Interviewer: The target is a DUF1330 domain-containing protein from Alphaproteobacteria, possibly one domain of it: MAIIDYTRAALDAADSTLAEAGPVYMVNLVRYRDQAIYEATFEAASDLPPCSGREAYFQRYARAFQTIARGEDYSVFWVGNVRGVLVGVAGEAWDDIVIVRYASFATLRRILENPAYAEQAAPHRHAALADWKFMVTTQPELPR

The starting binder is a nanobody, numbered sequentially along its chain: EVQLVESGGGLVQAGGSLRLSCVASGITELAFFMAWYRQPPGNERDWVATIAGDSTNYADSVKGRFTVSRDNAKNTLYLQMNSLEPEDTATYYCWDFIRDIWGQGTLVTVSS

This is the structural model for those sequences.
Amino acid sequence: MAIIDYTRAALDAADSTLAEAGPVYMVNLVRYRDQAIYEATFEAASDLPPCSGREAYFQRYARAFQTIARGEDYSVFWVGNVRGVLVGVAGEAWDDIVIVRYASFATLRRILENPAYAEQAAPHRHAALADWKFMVTTQPELPR
Amino acid sequence: EVQLVESGGGLVQAGGSLRLSCVASGITELAFFMAWYRQPPGNERDWVATIAGDSTNYADSVKGRFTVSRDNAKNTLYLQMNSLEPEDTATYYCWDFIRDIWGQGTLVTVSS
């Protein structure tokens, strides 16, 4: 069974591993549902036409996220279409990798912990994604 | 059926300006992620600019000279091209990233 949501404990654990609040690069591996599936408790969905998971993610979730994160120091660092999993467990499949740079982990947490995120953005992500890996990374200084 | 149609191309002298339009039909709202690409004669298609909601990003070769914008009420994506150079000569395409559809293109020719 795929786990498609983070927990407060996971955010706290990741935060504790970051020695300094420099830029973080959040890696999103995503697999979309064929059709977006909204929970009945998200009443705003009754006004939305059916759409694919990909459209729910890149149209609906992205718009809500941008509104909530307005003024925060973040940017899309890289997007890639996954064309194949050359080494993985049987049946493993991913659609896209999306890497987003935040000025700090605190910047990300401020967005995710904003009540508006849970109310207005997260429902679109839940509707869109069949699977999700969400990893925090930092960029090391590489030899020249 | 969703269609993208570019217009506004033409012949212009170096240093001149053009404004390209990309009109989307068959949809109720313009895609959140859209881009402009160009294909110089005999070459591969090159990325020019991306717009994602309020955010824009540009290829180094056009940064400071080109501006991408949108008018959601008209379902139209724009590319304002200033200080045009002969190297900007290409067929310009708009791209709906979400639906993976392209327009047929509009030719821009920049003369010396």

Where do they meet?

Designer: Mostly along a helical stretch of the target from R54 to Q66, plus R70 in a loop and strand residues such as V76 and V79 nearby. The nanobody's CDR1 lies against the target's Q59, A62 and R63, CDR2 meets Q66 and R70, and CDR3 covers R54, E55 and F58. Every structure and outcome here is computed, not measured.

Interviewer: The first trial swaps the binder's E29->D. Is that an upgrade or a downgrade?

Designer: A predicted downgrade. E29, in CDR1, hydrogen-bonds to the target's Q59 and forms a salt bridge with R63. Aspartate keeps the charge but is a carbon shorter, and in this setting it only grazes them. The backbone hydrogen bond from the binder's A52 to the target's Q66 also goes, so the fit may shift more widely. E29 stays.

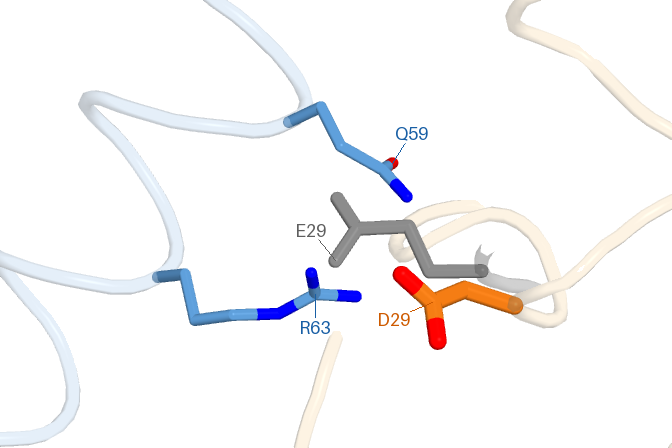
E29->D beside the target's Q59 and R63, with the old side chain gray, the new one orange and target residues blue. Each close-up shows one of several predicted models, with close polar atoms joined by dashes; only those that persist from model to model count as bonds in the text.

Interviewer: Explain what I98->F does to binding.

Designer: It is predicted to impair it severely. I98, in CDR3, rests against the target's E55, F58 and Q59. With phenylalanine, no reliable bound structure emerges. The ring is probably too bulky for a spot so close to the helix.

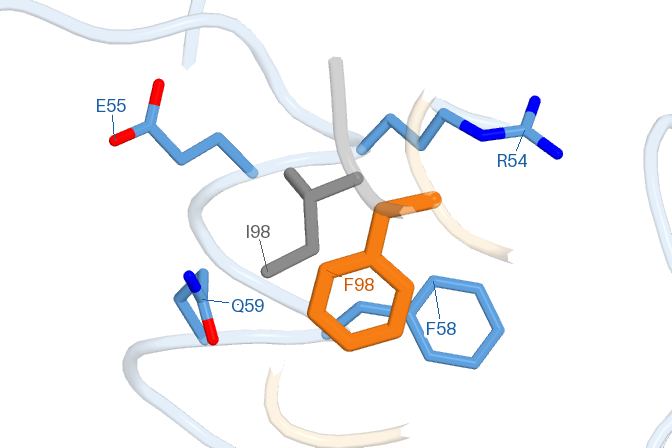
I98->F with the target's R54, E55, F58 and Q59.

Interviewer: Should S55->N be avoided?

Designer: Yes, modelled binding drops. The binder's S55, in CDR2, just brushes the target's Q66. Asparagine gains a hydrogen bond to the target's Y74, but the binder's A52 loses its backbone bond to Q66. The new bond may come at the price of displacing the loop.

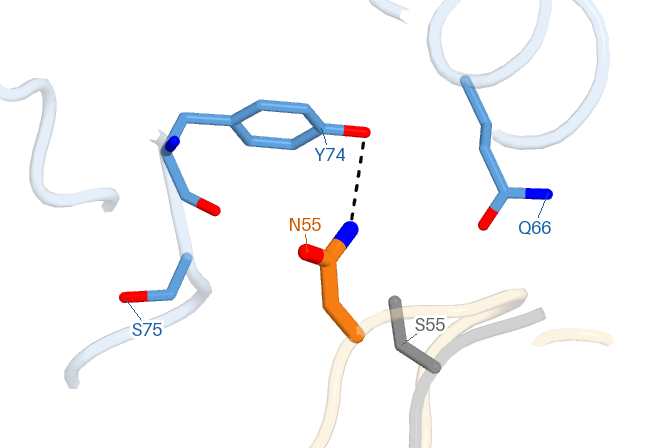
S55->N with the target's Q66, Y74 and S75.

Interviewer: Is G53->T an improvement or a regression over the best design so far?

Designer: A large predicted regression. G53, in CDR2, hardly meets the target's Q66, yet the threonine variant has no dependable placement. Both neighbours of G53 bond to Q66 through their backbones, and glycine may permit a turn that a branched residue resists.

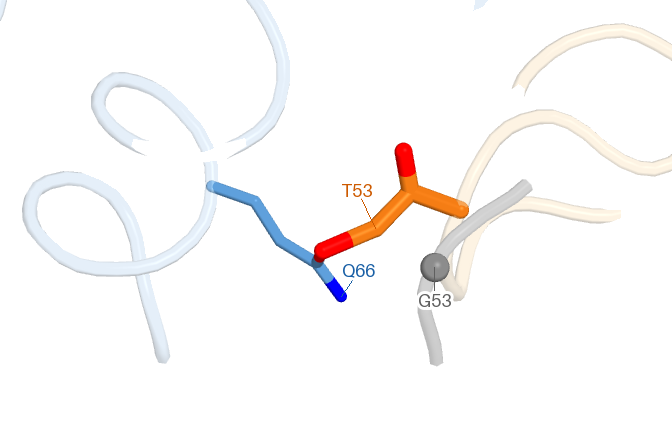
G53->T next to the target's Q66.

Interviewer: Should I worry about D54->Y?

Designer: Yes, binding is predicted to worsen sharply. The binder's D54 holds the target's Q66 through its backbone and pairs its charge with R70. Tyrosine leaves the complex unresolved. It removes the charge and adds a large ring, and either could be responsible.

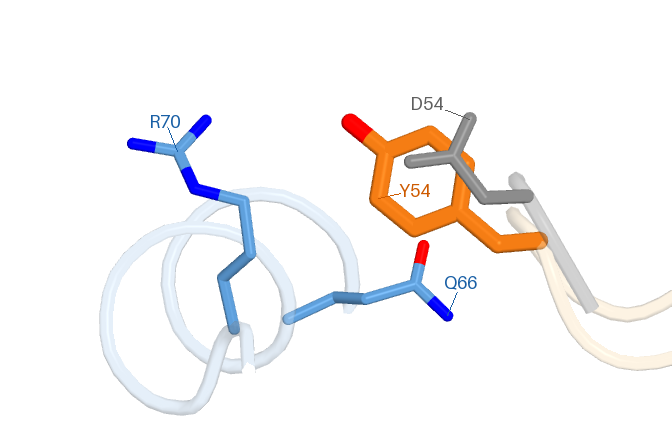
D54->Y with the target's Q66 and R70.

Interviewer: Is E29->N an upgrade or a downgrade?

Designer: A steep downgrade in the prediction. E29's links to the target's Q59 and R63 give way to no trustworthy arrangement at all. Asparagine can hydrogen-bond but cannot form a salt bridge. It fares worse than the similarly sized aspartate, which suggests that negative charge matters opposite R63.

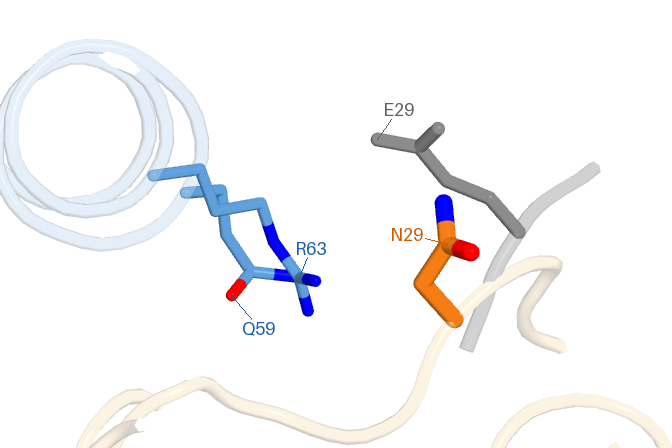
E29->N with the target's Q59 and R63.

Interviewer: What does F32->L do to binding?

Designer: It leaves predicted binding about unchanged. F32, in CDR1, lies against the target's Q59, A62, R63 and Q66, with a backbone bond to Q59. Leucine keeps all of that except the contact with Q66. Meanwhile CDR2 trades contacts: A52 and D54 lose their backbone bonds to Q66, D54 gains a different hydrogen bond to it, A52 meets the target's V76, and S55 bonds to V76's backbone. The gains and losses seem to cancel, and F32 is retained.

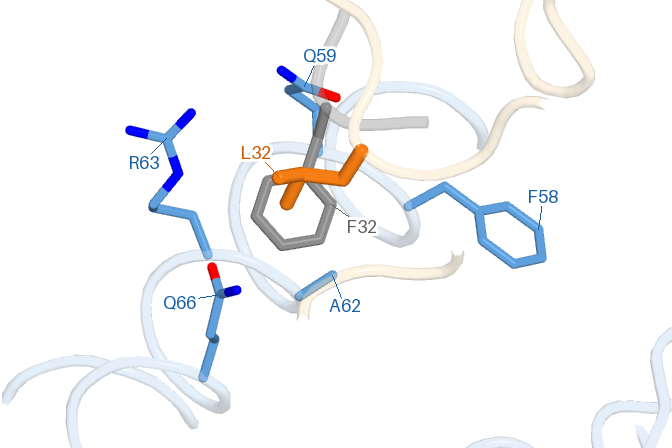
F32->L with the target's F58, Q59, A62, R63 and Q66.

Interviewer: Is L30->R a swap to avoid?

Designer: Yes, expected binding falls a long way. L30, in CDR1, bonds to the target's Q59 through its backbone. Arginine could do that too, yet the variant finds no convincing position. The lost bond explains little, but a positive charge near the target's R63 could be repelled.

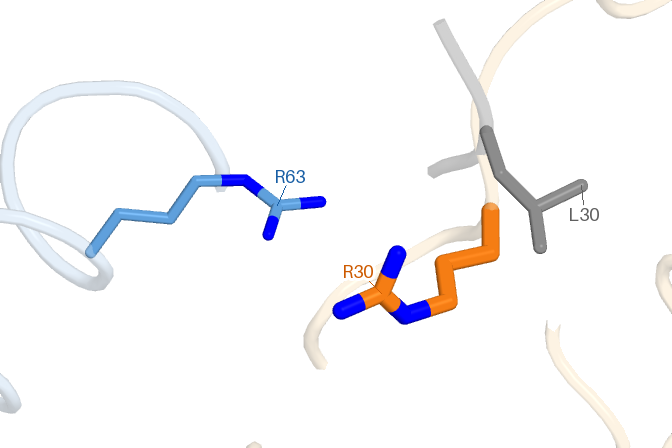
L30->R near the target's R63.

Interviewer: Does F32->Y improve on the best design so far, or regress?

Designer: It regresses heavily, by prediction. Tyrosine adds only a hydroxyl to the ring that sits against the target's Q59, A62, R63 and Q66, but the bound structure becomes uncertain. Since leucine is tolerated, I infer that this spot suits a nonpolar side chain and lacks room or a partner for the hydroxyl.

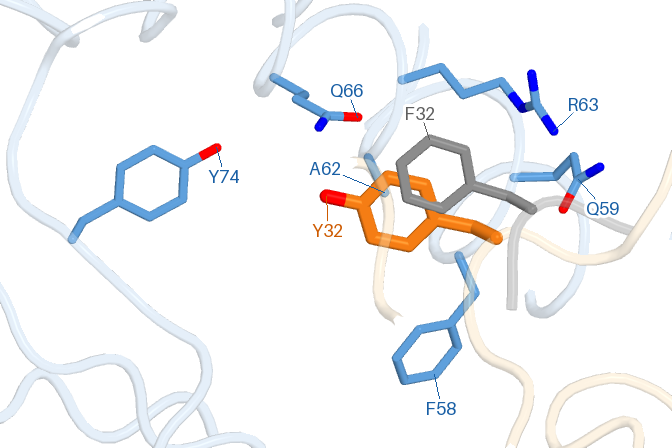
F32->Y with the target's F58, Q59, A62, R63, Q66 and Y74.

Interviewer: Is A31->S any cause for concern?

Designer: Yes, computed binding is much worse. A31, in CDR1, makes only glancing contact with the target's Q59, and with serine the binder cannot be placed with confidence. The contacts don't explain so large an effect from so small a swap.

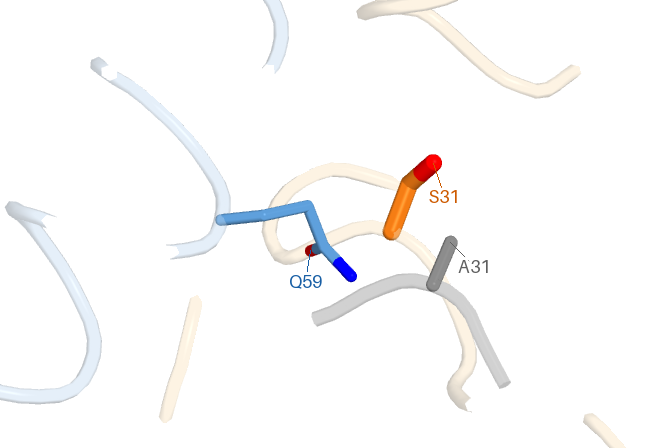
A31->S next to the target's Q59.

Interviewer: Upgrade or downgrade for G53->K?

Designer: A major predicted downgrade. Glycine's faint contact with the target's Q66 gives way to no credible complex. Lysine brings a positive charge near the target's R63 and R70, but neutral threonine fares badly too, so losing glycine's small size or flexibility is the simpler inference.

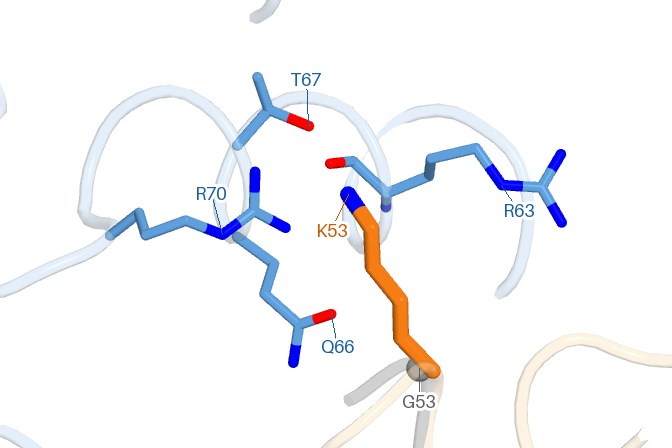
G53->K, with the variant laid onto the earlier design's pose, beside the target's R63, Q66, T67 and R70.

Interviewer: Explain the effect of A31->K.

Designer: It greatly impairs predicted binding. Alanine only skims the target's Q59, and although lysine might in principle reach the target's E55, no settled structure appears. Taken with serine, this hints that CDR1 prefers a small nonpolar residue here, perhaps to keep its shape.

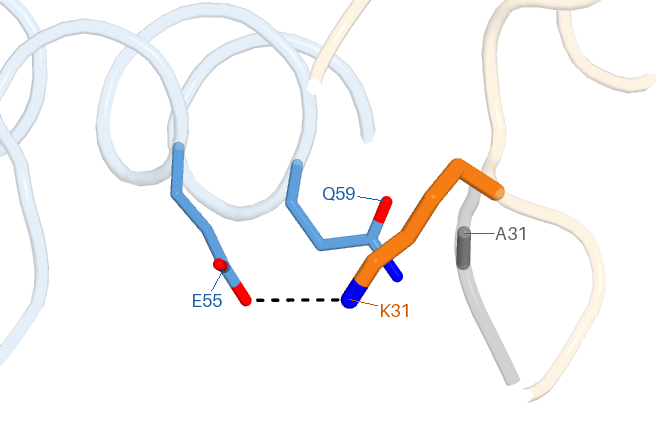
A31->K with the target's E55 and Q59.

Interviewer: Should A52->L be avoided?

Designer: No, it boosts predicted binding. A52, in CDR2, bonds to the target's Q66 through its backbone. Leucine keeps that bond and also reaches V76 on a target strand. The likely benefit is added hydrophobic contact with the existing bond intact. This becomes the best design so far.

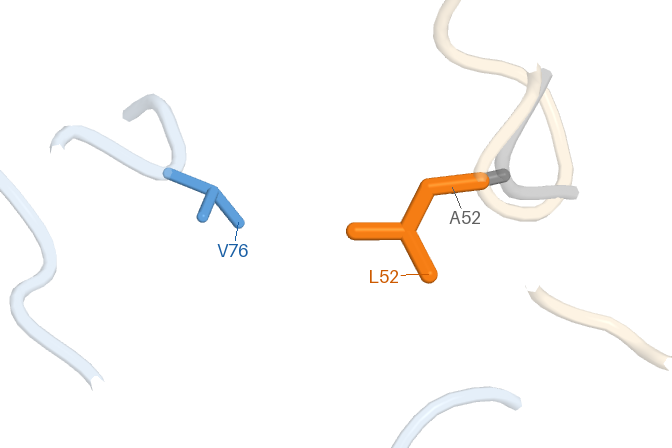
A52->L next to the target's V76.

Interviewer: With L52 in place, is I98->V an improvement or a regression?

Designer: A predicted improvement. Isoleucine touches the target's E55, F58 and Q59. Valine, a carbon smaller, gives up Q59 but keeps the other two, and the backbones of both V98 and the binder's F97 now hydrogen-bond to the target's R54. Less bulk probably lets CDR3 settle closer, which fits the poor showing of phenylalanine. V98 is carried forward.

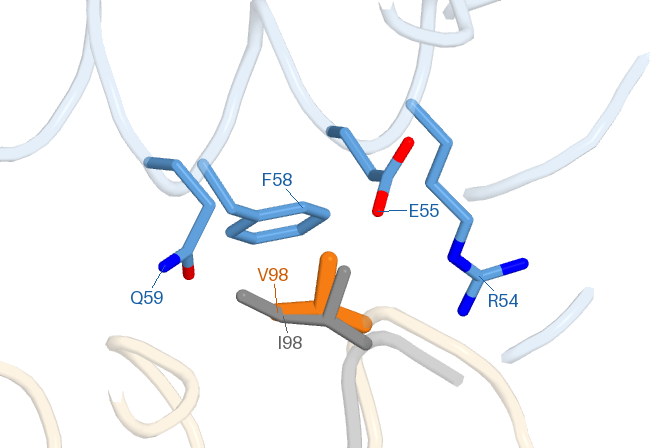
I98->V with the target's R54, E55, F58 and Q59.

Interviewer: Should I worry about E29->D in the design carrying L52 and V98?

Designer: No, here it is predicted to enhance binding, and it is kept. Aspartate now preserves glutamate's hydrogen bond to the target's Q59 and salt bridge with R63, which it lost in the first trial. The earlier swaps may seat the binder so that a shorter, less flexible acid can reach, though neither can be singled out. The contacts alone don't explain why it beats glutamate.

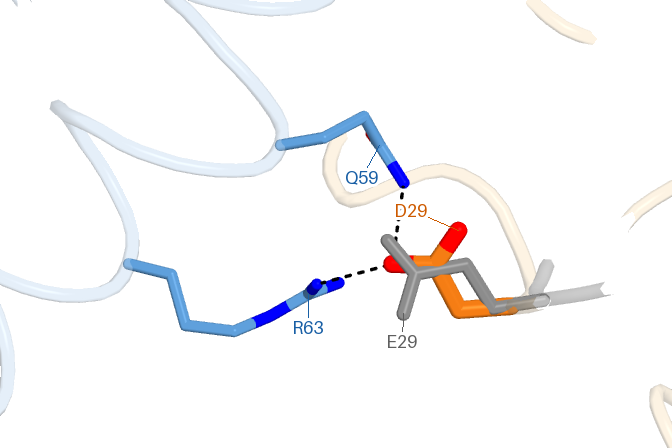
E29->D with the target's Q59 and R63.

Interviewer: Which design is best overall?

Designer: The one combining A52->L, I98->V and E29->D: EVQLVESGGGLVQAGGSLRLSCVASGITDLAFFMAWYRQPPGNERDWVATILGDSTNYADSVKGRFTVSRDNAKNTLYLQMNSLEPEDTATYYCWDFVRDIWGQGTLVTVSS

It is predicted to bind far better than the starting nanobody, with moderate confidence in the modelled interface.

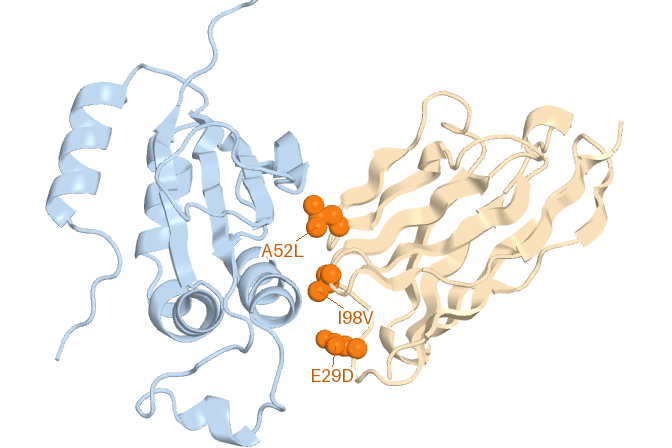
The whole final complex, with the target pale blue, the binder pale orange and the side chains that differ from the start as orange spheres.

Interviewer: So what does this target want from a binder?

Designer: The predictions favor complementary charges around a nonpolar centre. Acids at binder positions 29 and 54 meet the target's R63 and R70, while the binder's R99 pairs with E55. The better acid length at 29 depends on the rest of the design.

In the centre, they favor phenylalanine or leucine at 32 against the helix, with the binder's F33 on the target's V79 and F97 against R54, F58, V79 and N81. Leucine at 52 reaches the target's V76, and a compact valine at 98 sits on E55 and F58. Backbone hydrogen bonds to the target's R54, Q59 and Q66 tie down the loops.

They disfavor losing either acid, arginine at 30, tyrosine at 32, asparagine at 55 and a bulky ring at 98. They also favor leaving the binder's A31 and G53 alone, however little those residues touch the target.